The surface our binder covers runs across a small sheet, a neighbouring helix and the loops around them, with arginines scattered among prolines and aliphatic side chains. It belongs to a HicA-family addiction module toxin from Bacteroidales, and the sequence may represent just one domain.

Here is the target: MKVLKVKVVMTILEANGWIHVRTRGDHWIYRKEGEARPIPVPGNPNDDLAIGTLKSIFRQAGITDEDLKNY

And here is our starting design, an 84-residue minibinder with two helices: GQNEEEESEEELEELKEDLKYLREFAEEQEENFRELEAELRALPPGSSPEARRNLEYELRNDKKFIESLKEDIEDWEEELEELQ

Co-folded model of the target and the binder:
């Protein structure tokens, strides 16, 4: 897995049913119908997110390696 | 109507609920961090240098993310308590 920009991460979340519902501090809050837990995403779209951060976000969002193959 | 008052109460309750789950999210990230630390410690002597560097990079960035998230949560909790 490679470093991805925040805007790419947001695109992936949205493609998997997550919706930006509000922004709090430096984080964009994403929610998905049927999921109780929000996903916080750092709020600068042009920032790079490190692989560890990406894996944490994607793991929490239930996004699999298969979902990521085209990015 | 009472829609404006209901929206304000919903927004406050959404903030409280967000903080509850974001704290849980941060705790889960700390557990994941500890698992990655154990993986790094358990790397066999013949592991590729790239595998080691990737785990070290993941650990550093997970820690930064966790620290940033926890700082925001603490700030929001303090602001929420002051407003209530």

Every structure and every change in binding we discuss comes from computation, not from experiment. All mutations are in the binder, and each step is compared with the current lead, the best design so far.

We begin with D18N+Y21F+E28P, all in the first helix. The model cannot place the starting design reliably, so the old residues have no contacts we can trust. The variant ranks lower and is still unplaced. Proline may disturb the helix, but we cannot separate it from the other mutations.

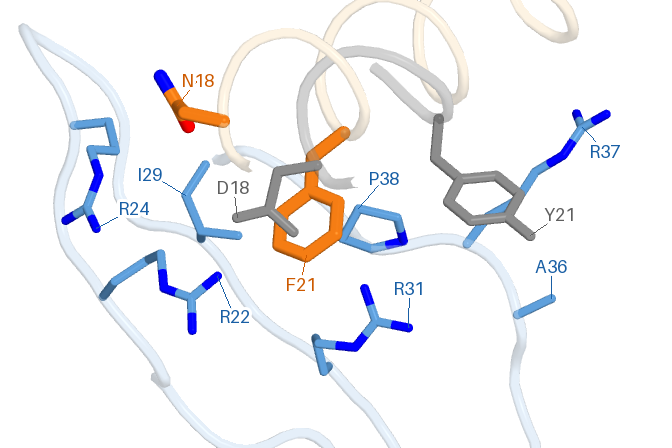
Y21F and D18N near target Arg22, Arg31 and Pro38, with old side chains gray, new ones orange and target residues blue. Only one of the repeated predictions is pictured each time, with dashes for its possible hydrogen bonds; the text goes by what most predictions agree on, which may be fewer bonds.

Next, E11K+L15F+N61R adds positive charge to both helices and an aromatic ring to the first, again at positions with no known partners. The prediction hardly moves, and no dependable pose appears.

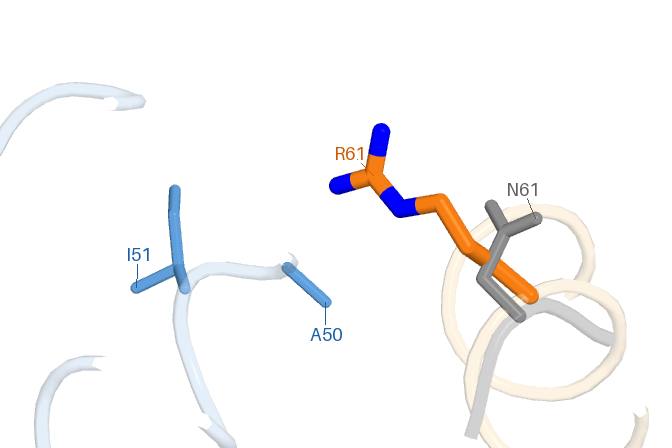
N61R near target Ala50 and Ile51, with the old binder laid onto the new pose.

E7Y+L15H puts polar rings in the opening loop and the first helix. This ranks about level with the start, and we still have no contacts to interpret.

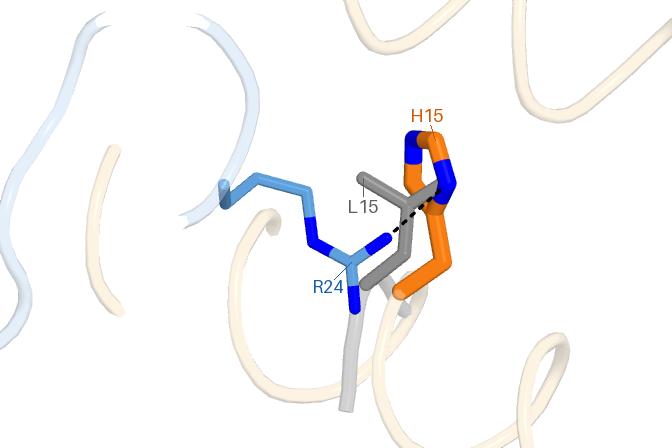
L15H near target Arg24, with the old binder laid onto the new pose.

With E14T+Y57W+D72R, we remove two acids and enlarge an aromatic residue in the second helix. The design comes out behind in the prediction. A less acidic binder may suit these arginines poorly, though without a pose that is a guess.

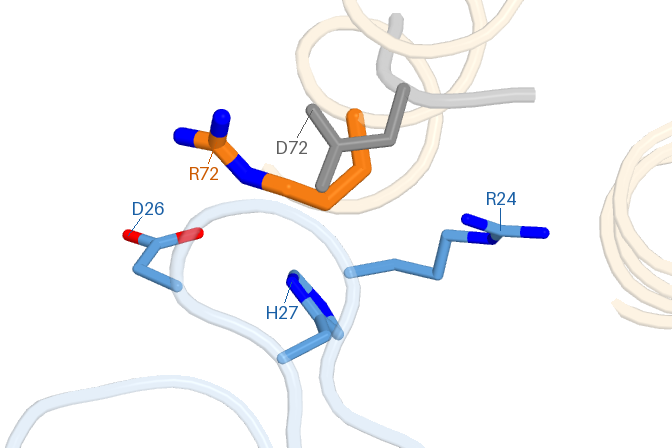
D72R near target Arg24, Asp26 and His27.

L15Q+Y21D+R23K makes the first helix more polar. The ranking is essentially unchanged, and the binding position stays uncertain.

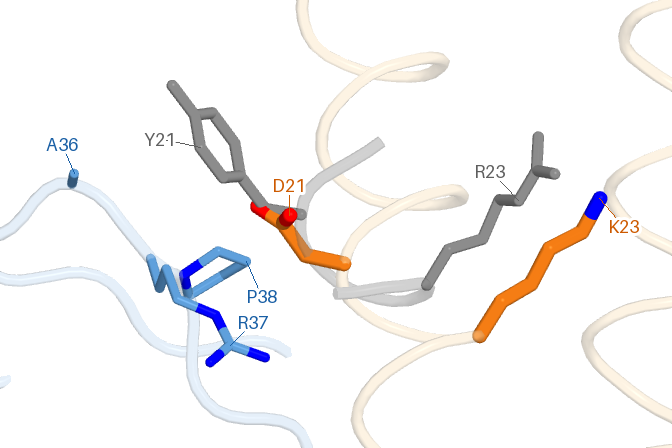
Y21D and R23K near target Ala36, Arg37 and Pro38.

Now D18M+F25M+F65L replaces an acid and two phenylalanines with aliphatic side chains. It is less likely to bind, by the model. Perhaps the rings matter, but there is no trustworthy interface to check.

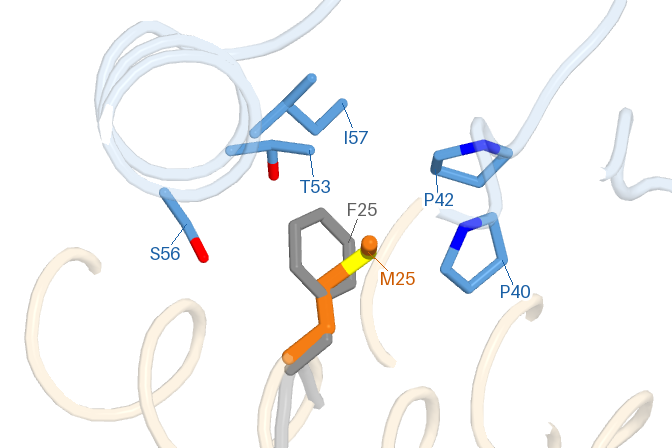
F25M near target Pro40, Thr53 and Ile57, with the old binder laid onto the new pose.

F25V+S68Y+W76Y shrinks two aromatic residues and adds one to the second helix. This ranks lower, with no reliable contacts to say why.

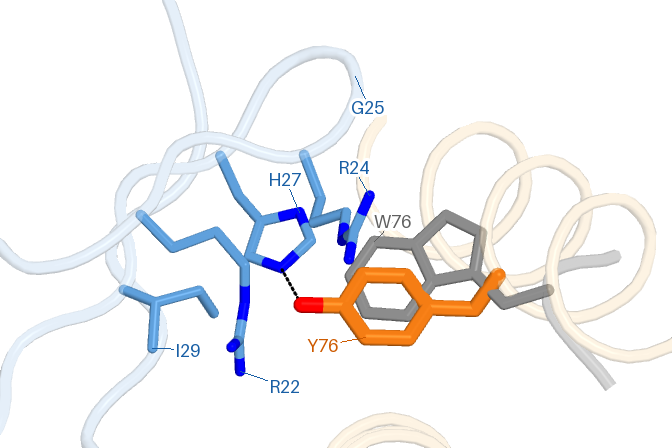
W76Y near target Arg22, Arg24 and Ile29.

D18Y+Y21N+N32W rearranges the aromatic residues along the first helix. It is predicted to bind more weakly and has no settled pose, so the starting design remains the current lead.

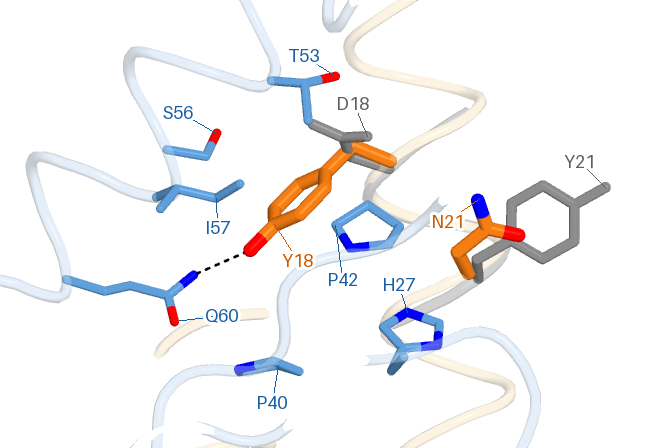
D18Y and Y21N near target Pro40, Thr53 and Ile57, with the old binder laid onto the new pose.

E17R+L69F reverses a charge in the first helix and enlarges a leucine in the second, neither with known partners. The design comes out far ahead in the prediction, and we now have a pose. Phe69 rests against target His27 and Pro40, while Arg17 makes no lasting contact. The ring plausibly anchors the binder on those flat side chains, although the mutations were not tried separately. Both go into the current lead.

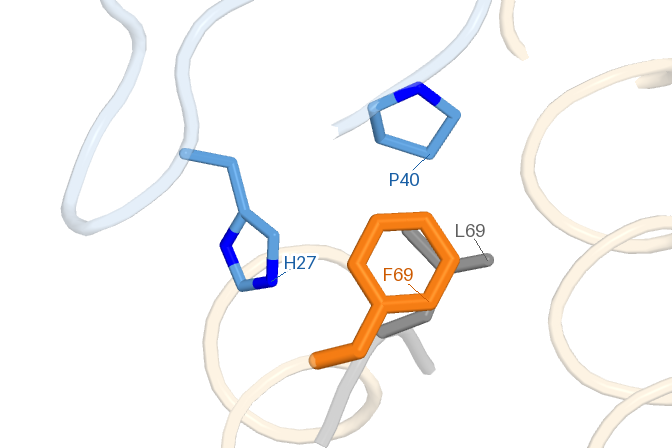
L69F with target His27 and Pro40.

Our next step is F25P+N61D+D62S. Binder Phe25 lies against target Pro40, Thr53, Ser56, Ile57 and Gln60. Binder Asn61 hydrogen-bonds to the target backbone at Asp48 and touches Ala50, while Asp62 bonds to it at Ile51 and Gly52. The variant ranks far lower, and the reliable pose is gone. Proline probably costs both packing and helix stability, and the new Asp61 could be repelled by target Asp48.

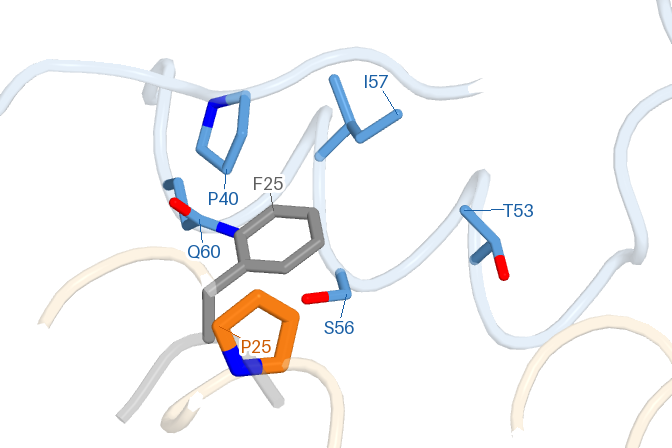
F25P with target Pro40, Thr53, Ser56, Ile57 and Gln60.

In L15Q+E58Q, the old leucine touches target Arg24 and the old glutamate touches Ile51. The modelled interface deteriorates. Gln15 shifts to target Arg22, Gln58 stays on Ile51, and binder Gln29 gains hydrogen bonds while Asn32 leaves target Lys55. These contacts offer no clear explanation.

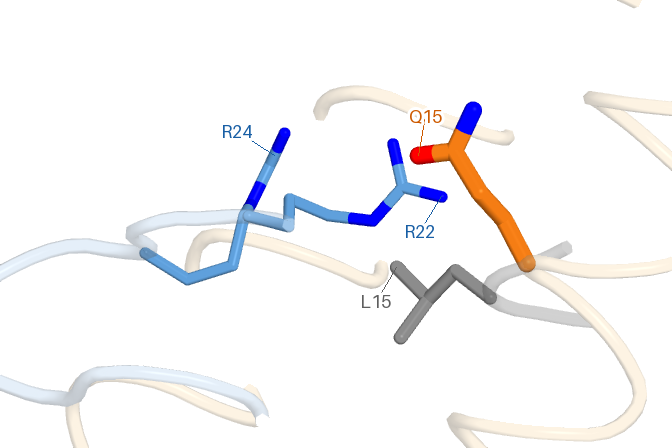
L15Q with target Arg22 and Arg24.

Y21W+D62M changes the tyrosine lying on target Ala36, Arg37 and Pro38, along with the backbone-bonding aspartate. It is predicted to bind much more weakly. Trp21 no longer reaches Ala36, Met62 trades the hydrogen bonds for packing on target Ala50, and binder Asn32 loses its bond to target Gly52. Either larger side chain may fit poorly.

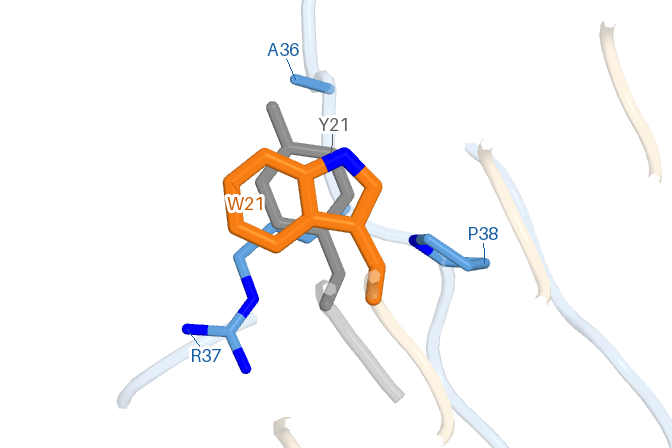
Y21W with target Ala36, Arg37 and Pro38.

L15Q+D62T+I73L revisits the leucine on target Arg24 and that same aspartate, and changes an isoleucine with no steady partner. This ranks higher, and all three mutations join the current lead. Gln15 meets target Arg22, Thr62 only grazes Ala50, and Leu73 stays clear. Binder Gln29 now engages target Thr53 and Ser56, but it did so in the previous two steps too, so the cause is unclear. Asp62's hydrogen bonds are evidently dispensable here.

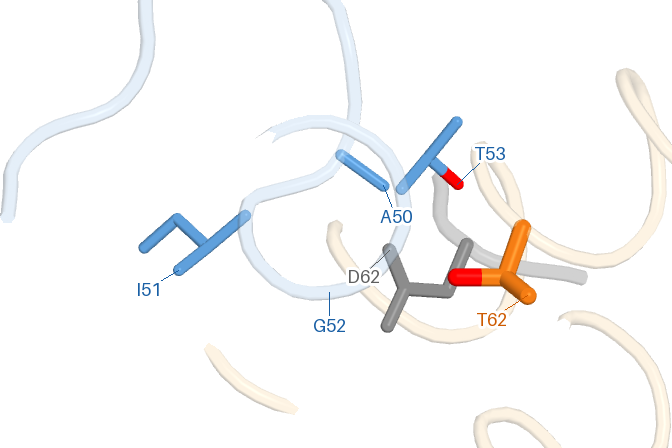
D62T with target Ala50, Ile51, Gly52 and Thr53.

Then we have Q15H+E58Q+E77D. Binder Gln15 touches target Arg22, Glu58 lies on Ala50 and Ile51 and bonds to the latter's backbone, and Glu77 has no regular partner. The prediction is about even, so the current lead stays. His15 adds a hydrogen bond to Arg22, Gln58 also reaches target Val3, and Asp77 remains unengaged. Packing lost elsewhere may cancel the gains.

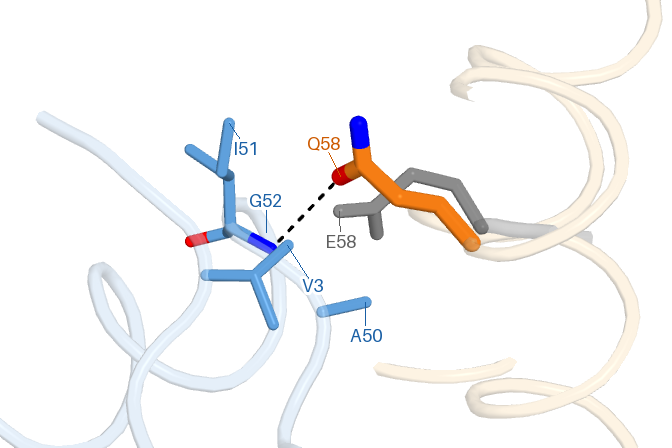
E58Q with target Val3, Ala50, Ile51 and Gly52.

E7Y+Y57W+E58Q alters an unengaged loop residue, a tyrosine hydrogen-bonded to target Asp48, and Glu58 beside Ala50 and Ile51. The modelled interface improves, and we keep all three. Trp57 spreads over target Val3, Asp48, Leu49 and Ala50, Gln58 preserves the glutamate's contacts, and Tyr7 just brushes Arg22 and Arg24. The broad indole is the likeliest contributor. Y57W also appeared in a lower-ranked, unplaced design, so any benefit seems to depend on context.

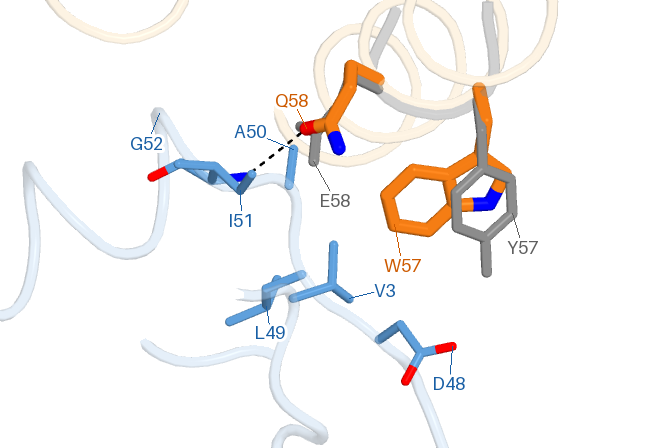
E58Q and Y57W with target Val3 and Asp48 through Gly52.

Q15E+W57F+T62M changes the glutamine on target Arg22, that tryptophan, and the threonine skimming Ala50 and Thr53. The variant comes out behind in the prediction. Glu15 gains a salt bridge to target Arg24, but Phe57 only skims Val3 and Asp48, Met62 adds nothing, and binder Asn32 again leaves target Gly52. Lost ring coverage, or methionine's bulk, may outweigh the new charge pair.

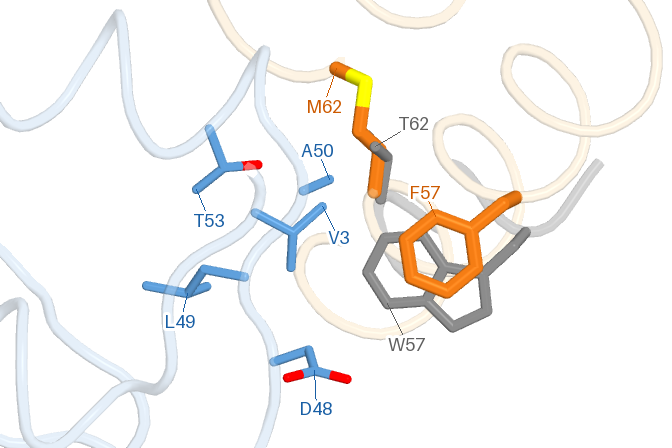
W57F and T62M with target Val3, Asp48, Leu49, Ala50 and Thr53.

Our best design therefore carries E7Y+L15Q+E17R+Y57W+E58Q+D62T+L69F+I73L. It ranks far above the start and has a confidently predicted interface.

Here is its sequence: GQNEEEYSEEELEEQKRDLKYLREFAEEQEENFRELEAELRALPPGSSPEARRNLEWQLRNTKKFIESFKEDLEDWEEELEELQ

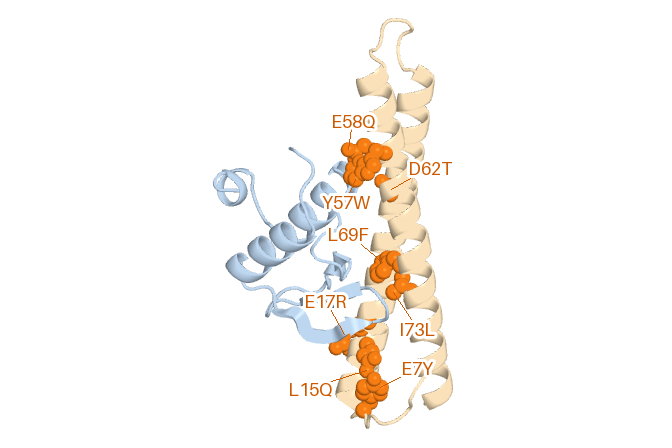
The final complex, with the target pale blue, the binder pale orange and side chains that differ from the start as orange spheres.

So what does this target want? The predictions favor an aromatic core, with binder Phe25, Phe65 and Phe69 gathered around target Pro40. At the edges, they favor binder Trp57 over the target's Asp48 to Ala50 loop, Tyr21 over its Ala36 to Pro38 loop, and Trp76 against its Arg22, Arg24 and Ile29.

Around those rings, the modelled interface uses acids at binder positions 14, 18, 24, 28 and 79 to pair with target arginines. Amides at binder positions 29, 32, 58 and 61 hydrogen-bond to the target's helix and the loop before it.

The predictions lean against proline within the first helix, smaller side chains at binder positions 25 and 57, and methionine at 62. Since mutations always came in groups, each of these preferences remains an inference.